The target is a PID domain-containing protein from Rhabditida: MQSSLLACNVAYIGSVDCESLTGSECVRRAVARTVEDTQRGLSRPVSVHFKVSSQGVTLTDNTRKVFFRRHFPVNTVIFAGMDPADRKFDNYCVIGFHDSCVRNARLFAIVARKPSSMENACHVFAEFEPEQPASAVVNFINKVLFANRRS

The starting design is a 75-residue minibinder: GPSIPELVVKEILGDKVEVYSVKLREELVEGDEELMLVLDVLYKIGNDVEEIELIMSKEVYEELMKKAIEKYMNQ

The two are predicted to dock like this:
């Protein structure tokens, strides 16, 4: 059971409202939008602790006196995937990674149903820890969600 | 009028949020030696409904509570 847990630090880039969309096209659109917003200075990436278990995905803000924690229950996570355009992300202004940067990082996302809604949102992240590349995170999410859905 | 936890939530998230519910509980958070306060918040901002957990020490909660109450009483 404990082998069904992954936790690592990633950069949270942003979220995009997807209406009824899901899948790789939703991810491509969300990545393009959130990356553009950070490049324009309209938003700043934030360091988060990213945890995946059979119960879903949990994000926790790493650094403040008030910690922000968000849950995505397993039944609300519809899709997880890499950026289909396979773009590389560089940013020197990640909040919580003081004096650290995200360089040549791959991007991934989850698509989740919004609370009390029939609509979806896509949440975009960049890998940060060399031992936990984005592809490993996505593969683990898919494995854990499939196992939970069979149970 | 608004509850004290709701005032604290608005102090943290800003005055533009519409708070639907706040539930206060204690939790021993991984990596901490003491019980932390957790506010389970359901709120609206713009057209979006969001859920979030706000986690803080009792000392931080008391600081925010005093600030929020003082702000409310000066309106």
């Amino acid at each position: 059971m404990q082998s069904s847990l992954l936790a690592c630090n990633v950069a949270y880039i942003g979220s995009v409202d997807c209406e009824s969309l899901t899948g790789s096209e939703c991810v491509r659109r969300a990545v393009a939008r959130t990356v553009e917003d950070t490049q324009r200075g309209l938003s700043r990436p934030v360091s988060v602790h990213f945890k995946v278990s059979s119960q879903g995905v949990t994000l926790t803000d790493n650094t403040r006196k008030v910690f922000f924690r968000r849950h995505f229950p397993v039944n609300t996570v519809i899709f997880a995937g890499m950026d289909p355009a396979d773009r590389k992300f560089d940013n020197y202004c990640v909040i919580g990674f003081h004096d650290s940067c995200v360089r040549n990082a791959r991007l991934f996302a989850i698509v989740a149903r919004k609370p009390s809604s029939m609509e979806n949102a896509c949440h975009v992240f960049a890998e940060f820890e060399p031992e936990q590349p984005a592809s490993a995170v996505v593969n683990f999410i898919n494995k854990v969600l499939f196992a939970n859905r069979r149970s | 009028g608004p509850s004290i936890p709701e005032l604290v939530v608005k102090e943290i998230l800003g005055d533009k949020v519409e708070v639907y519910s706040v539930k206060l509980r204690e939790e021993l958070v991984e990596g901490d030696e003491e019980l932390m306060l957790v506010l389970d918040v359901l709120y609206k901002i713009g057209n979006d409904v969001e859920e979030i957990e706000l986690i803080m020490s009792k000392e931080v909660y008391e600081e925010l509570m005093k600030k929020a109450i003082e702000k409310y009483m000066n309106q």

The site centres on a target strand running from F67 to R70. The binder's third strand lies alongside it, with I55 and E53 making backbone hydrogen bonds to target F67 and R69. The target offers hydrophobic side chains at V66, F67 and F68, and positive charges at R69, R70 and K114, which pair with acidic binder residues.

All structures and binding effects here are computed, and would need experiments to confirm them.

## Mutant 1: V38 and M56

With V38→D and M56→W, the binder is predicted to bind worse than the starting design. V38, on the second strand, grazes target R69, while M56, on the third, rests on target V66. Aspartate might suit a nearby arginine, but the mutant has no reliable modelled position in which to check that.

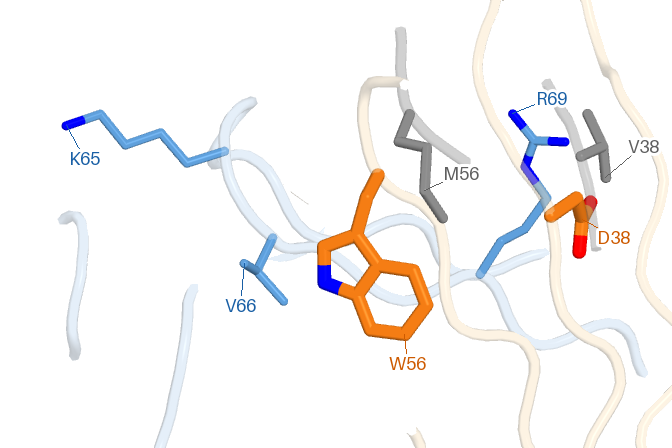
M56→W and V38→D near target K65, V66 and R69, with old side chains gray, new ones orange and target residues blue. These views use one predicted model apiece and draw its polar contacts as dashes; a bond that most other predictions lack is treated as absent in the text.

## Mutant 2: E27 and I55

Pairing E27→M with I55→V also makes predicted binding worse. Methionine cannot keep the salt bridge from first-strand E27 to target R69, and valine offers less surface than isoleucine to target F67 and R69. Either loss could matter, though the mutant's placement is uncertain.

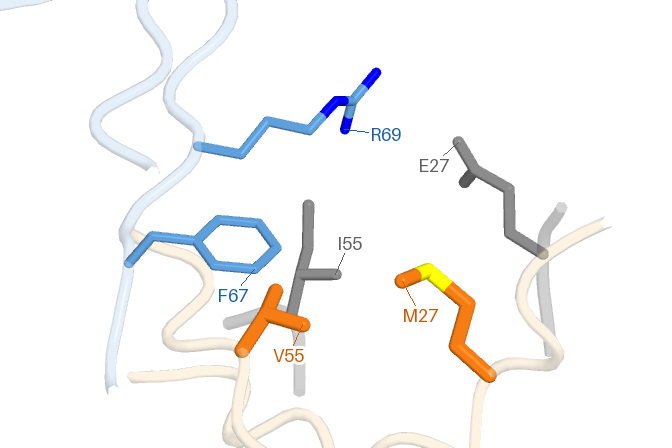
I55→V and E27→M beside target F67 and R69.

## Mutant 3: L54 and I55

The L54→F, I55→F mutant is predicted to bind worse. In the starting design, L54 lies against target F68, and I55 against target F67 and R69. Two added rings may crowd the paired strands, but no dependable model of the complex emerges.

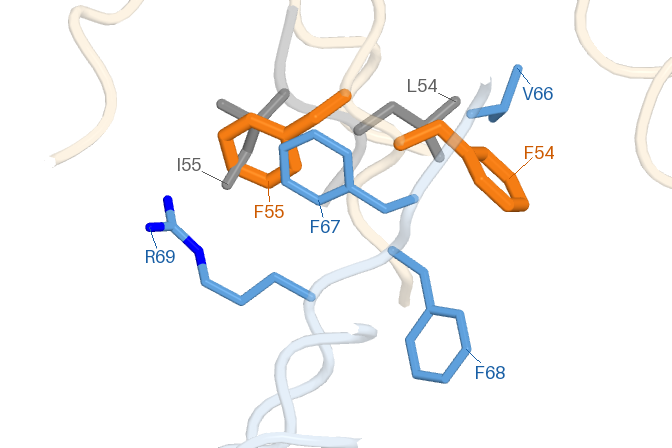
L54→F and I55→F along target V66 to R69.

## Mutant 4: E53 and I55

Two valines, E53→V and I55→V, leave the design predicted to bind worse. Valine generally suits strands, but it cannot reproduce E53's salt bridge to target R69, and it shortens the side chain that meets target F67. Where this mutant would sit is unclear.

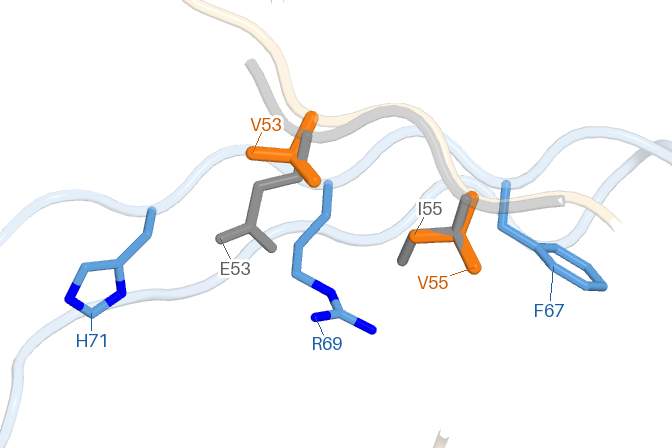
E53→V and I55→V with target F67, R69 and H71.

## Mutant 5: E53 and M56

Combining E53→D and M56→Q gives a design predicted to bind better. The shorter aspartate keeps the backbone hydrogen bond, packing and salt bridge with target R69, while losing the hydrogen bond to target H71. Glutamine rests on target V66, as methionine does. These contacts don't explain the gain, but both substitutions carry forward in the best design so far.

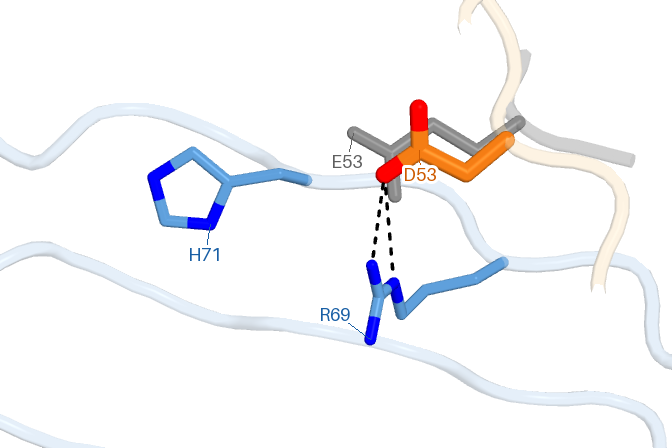
E53→D beside target R69 and H71.

## Mutant 6: R25, D53, Q56 and L64

Against that new baseline, R25→Q, D53→S, Q56→L and L64→N together worsen predicted binding. Serine keeps the backbone bond to target R69 but loses the salt bridge, which may outweigh removing the binder's like-charged R25 from beside that arginine. L56 still meets target V66, while N64, in the second helix, gives up a marginal contact with it.

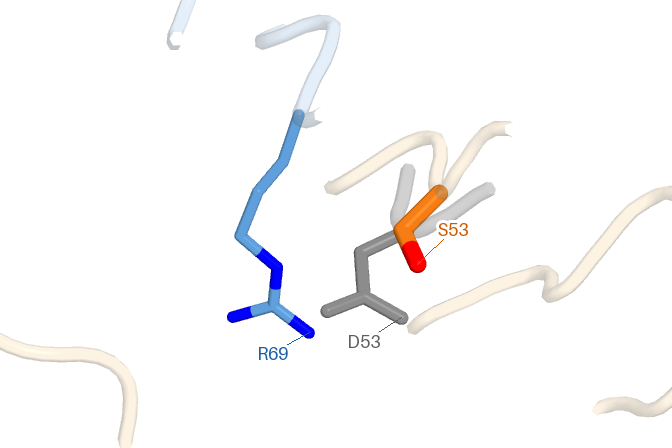
D53→S next to target R69.

## Mutant 7: E27 and L54

With E27→H and L54→E, the binder is predicted to bind far worse. Histidine removes an acidic partner of target R69, and glutamate puts a charge where leucine meets target F68. Burying that charge is probably costly, although the complex cannot be modelled with confidence.

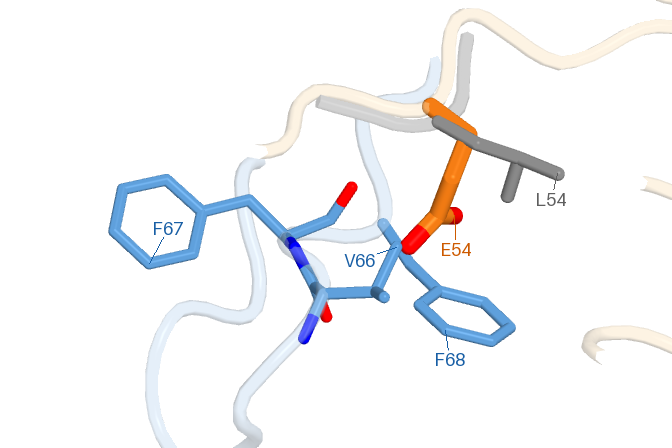
L54→E laid onto the earlier design's pose, with target V66, F67 and F68.

## Mutant 8: E27 and E30

Predicted binding is much worse after E27→F and E30→D. Phenylalanine cannot form a salt bridge with target R69, and shortening the binder's loop residue E30 may strain its bridge to target K51. Without a trustworthy bound structure, both explanations remain tentative.

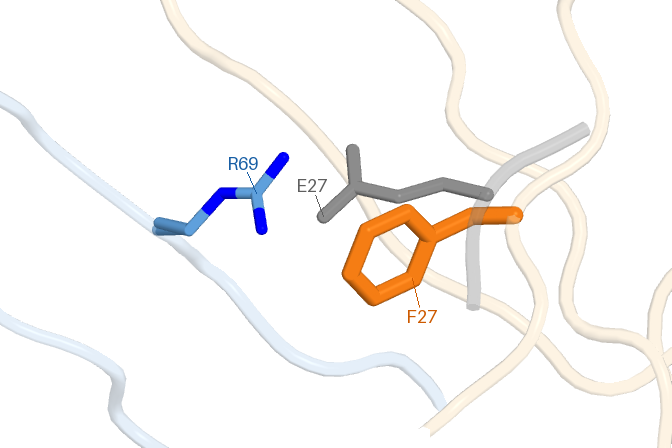
E27→F overlaid on the earlier design's pose, beside target R69.

## Mutant 9: L13 and Q56

A mutant carrying L13→M and Q56→W is predicted to bind far worse, and its position is unresolved. L13, in the first helix, only brushes target F68, while Q56 sits against target V66. Tryptophan may be too bulky there, which would also fit mutant 1.

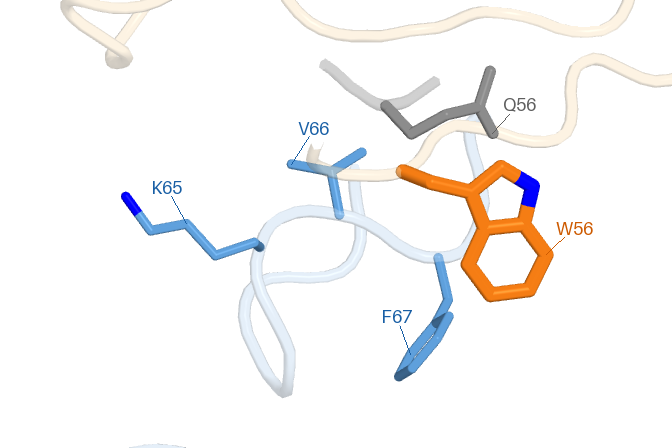
Q56→W near target K65, V66 and F67.

## Mutant 10: Q56 and Y72

Reverting Q56→M while adding Y72→M makes for worse predicted binding. Either side chain at binder position 56 touches target V66, and position 72, in the second helix, has no lasting target contact before or after. The contacts leave this drop unexplained.

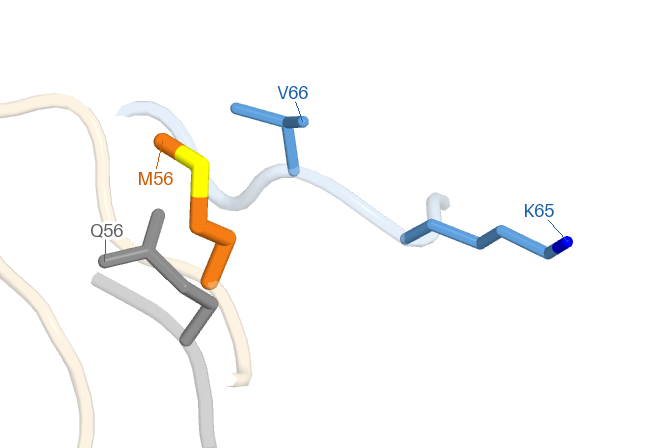
Q56→M beside target K65 and V66.

## Mutant 11: L13, E30, L54 and Q56

Together, L13→I, E30→D, L54→I and Q56→K yield a binder predicted to bind far worse. The isoleucines reshape side chains facing target F68, and aspartate shortens the partner of target K51. Lysine, replacing the glutamine on target V66, might be repelled by target K65. The new contacts cannot be reliably assigned.

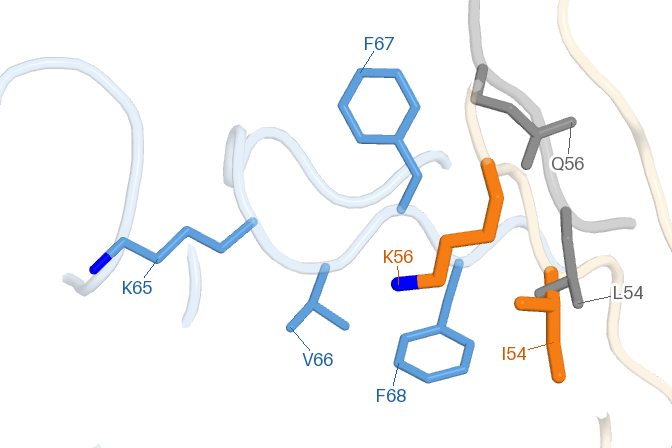
L54→I and Q56→K along target K65 to F68.

## Mutant 12: I12, R25, D53 and Q56

The combination of I12→K, R25→Q, D53→E and Q56→D is predicted to bind much worse, with no convincing docked arrangement. First-helix I12 and third-strand Q56 both lean on target V66, so placing two charges around that hydrophobic side chain is a plausible cause.

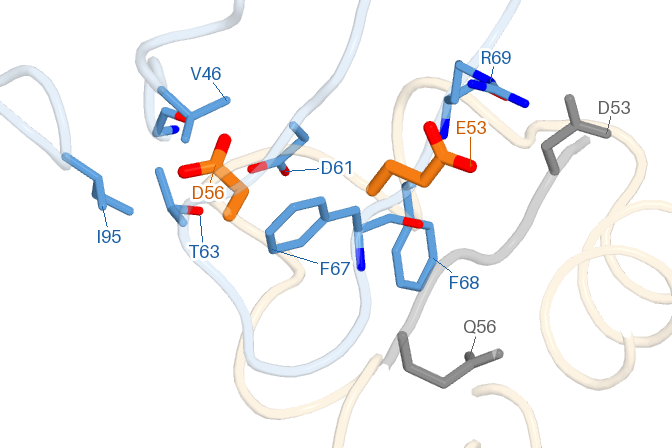
D53→E and Q56→D laid onto the earlier design's pose, with target residues including F67, F68 and R69.

## Mutant 13: S21 and D32

With S21→E and D32→Y, the design is predicted to bind far better. The binder's loop residue D32 has no stable contact with the target, but Y32 reaches target F67, adding aromatic packing. That probably drives the gain, since first-strand position 21 stays out of contact, though neither substitution is tested alone. Both join the best design so far.

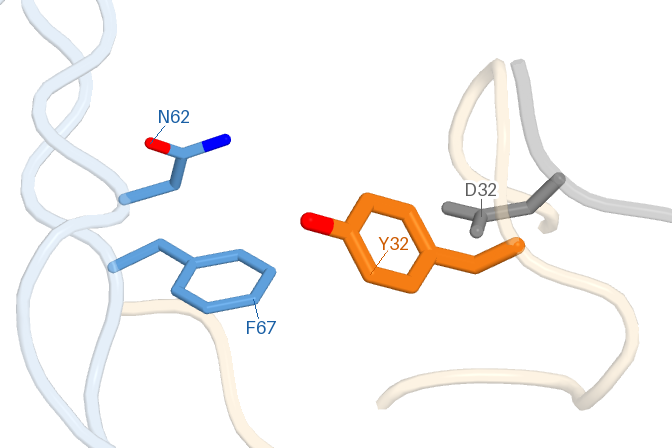
D32→Y with target N62 and F67.

## Mutant 14: E33, L35, D40 and V49

Adding E33→D, L35→P, D40→E and V49→Y makes predicted binding better again. On the third strand, V49 hardly reaches target P115, whereas tyrosine settles against it, and aromatic rings often pair well with proline. The other three positions make no persistent target contact, although P35 could stiffen the binder's loop. All four substitutions are kept.

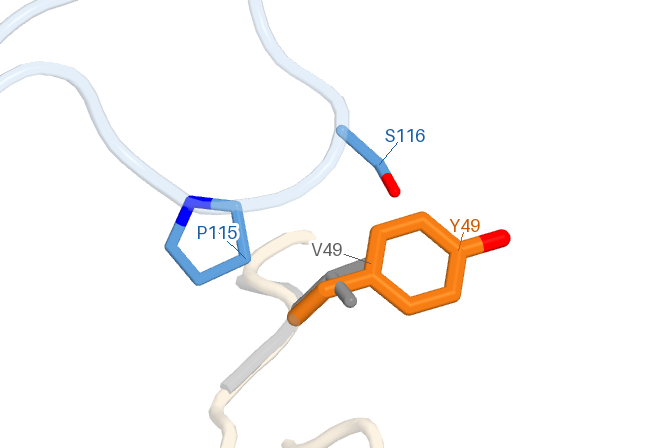
V49→Y beside target P115 and S116.

## Mutant 15: E27, Y49, I52 and D53

After E27→D, Y49→I, I52→L and D53→S, the binder is predicted to bind far worse than the best design so far. Target R69 has one acidic partner shortened and another removed, target P115 loses its aromatic neighbour, and the side chain against target F68 and R70 changes shape. With the pose uncertain, the blame cannot be divided.

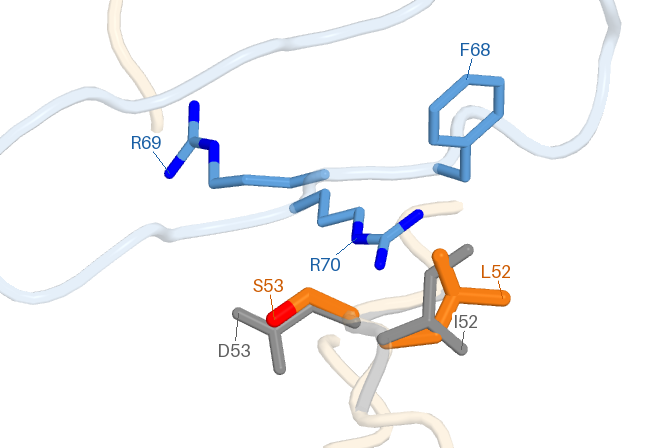
D53→S and I52→L near target F68, R69 and R70.

## Mutant 16: L13 and I52

The L13→M, I52→V mutant is predicted to bind about as well. Both positions still press against target F68, although valine no longer reaches target R70, and binder M36 loses contact with target F67. These modest hydrophobic swaps seem tolerated, but neither is adopted.

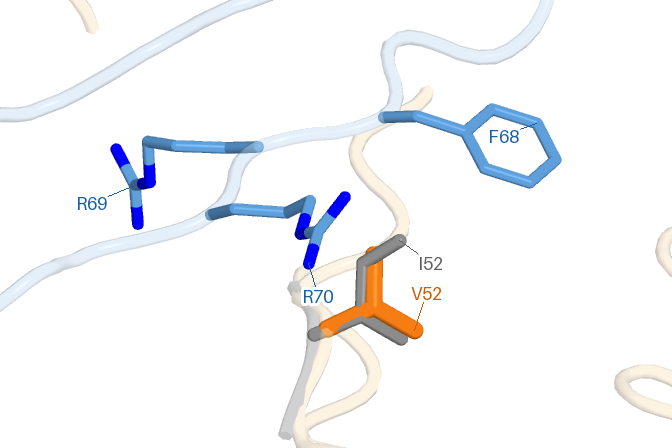
I52→V with target F68, R69 and R70.

## Mutant 17: D48 and L54

Predicted binding becomes far worse with D48→L and L54→R, and no clear binding mode remains. Leucine removes a like charge near target D17 but sacrifices the salt bridge to target K114. Arginine brings a long, charged side chain to a spot facing target V66 and F68, probably a poor match.

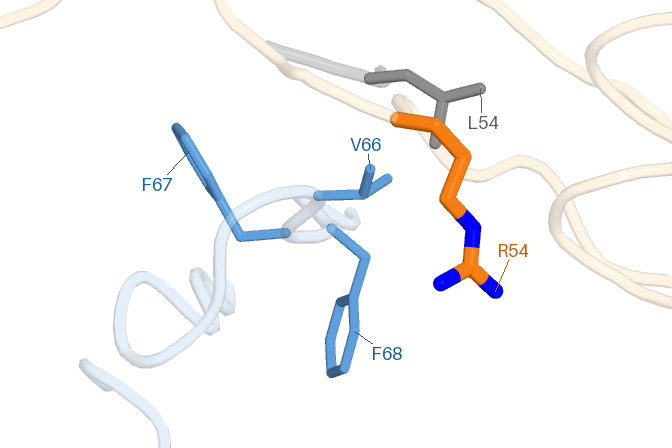
L54→R near target V66, F67 and F68.

## Mutant 18: L54 and I55

Carrying L54→F and I55→V, the design is predicted to bind much worse. F54 still touches target V66 and F68, and V55 keeps its backbone bond and packing with target F67 but loses target R69. Elsewhere, binder I12 and L13 come away from target F68, and binder E63 loses its salt bridge to target K65. The larger ring may be pushing the helices off the site.

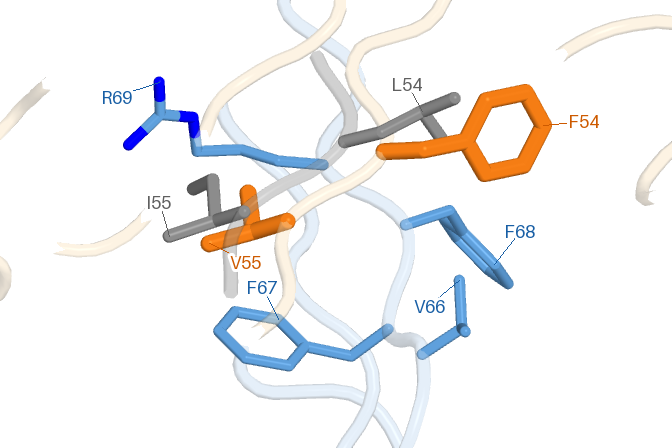
L54→F and I55→V along target V66 to R69.

## Mutant 19: I55 and Q56

With I55→Y and Q56→W, the mutant is predicted to bind far worse. I55 bonds to the backbone of target F67 and lies against target F67 and R69, while Q56 meets target V66. Two large rings may disrupt this pairing, though the modelled complex is too uncertain to show it.

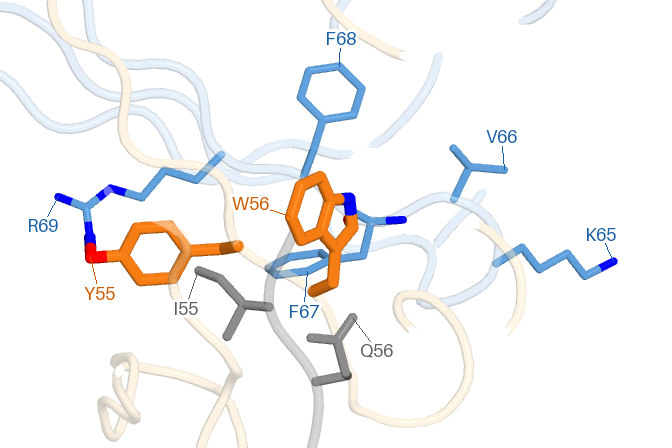
I55→Y and Q56→W along target K65 to R69.

## What this target wants

The best design overall carries S21→E, D32→Y, E33→D, L35→P, D40→E, V49→Y, E53→D and M56→Q, and is predicted to bind far better than the start, with a confidently modelled interface.

Its sequence is: GPSIPELVVKEILGDKVEVYEVKLREELVEGYDEPMLVLEVLYKIGNDYEEIDLIQSKEVYEELMKKAIEKYMNQ

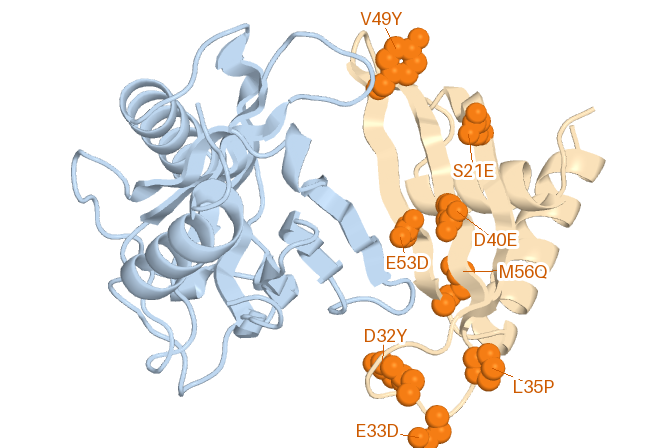
The final complex, with the target pale blue, the binder pale orange and side chains that differ from the start as orange spheres.

The predictions favor a binder strand paired through positions 53 and 55 with the backbone of target R69 and F67. Around it, medium-sized aliphatic side chains at binder positions 12, 13, 52, 54 and 55 cover target V66, F67 and F68, with glutamine at 56. Acids meet the surrounding positive charges: binder E27 and D53 for target R69, E50 for target R70, D48 for target K114 and E63 for target K65. Aromatic rings appear most useful at the edges, where binder Y32 and Y49 reach target F67 and P115.

Because substitutions always come in groups, rules for single positions are inferences. Still, the predictions favor keeping both acids beside target R69, leaving binder L54 and I55 intact, and avoiding charges or large rings at binder positions 54 and 56.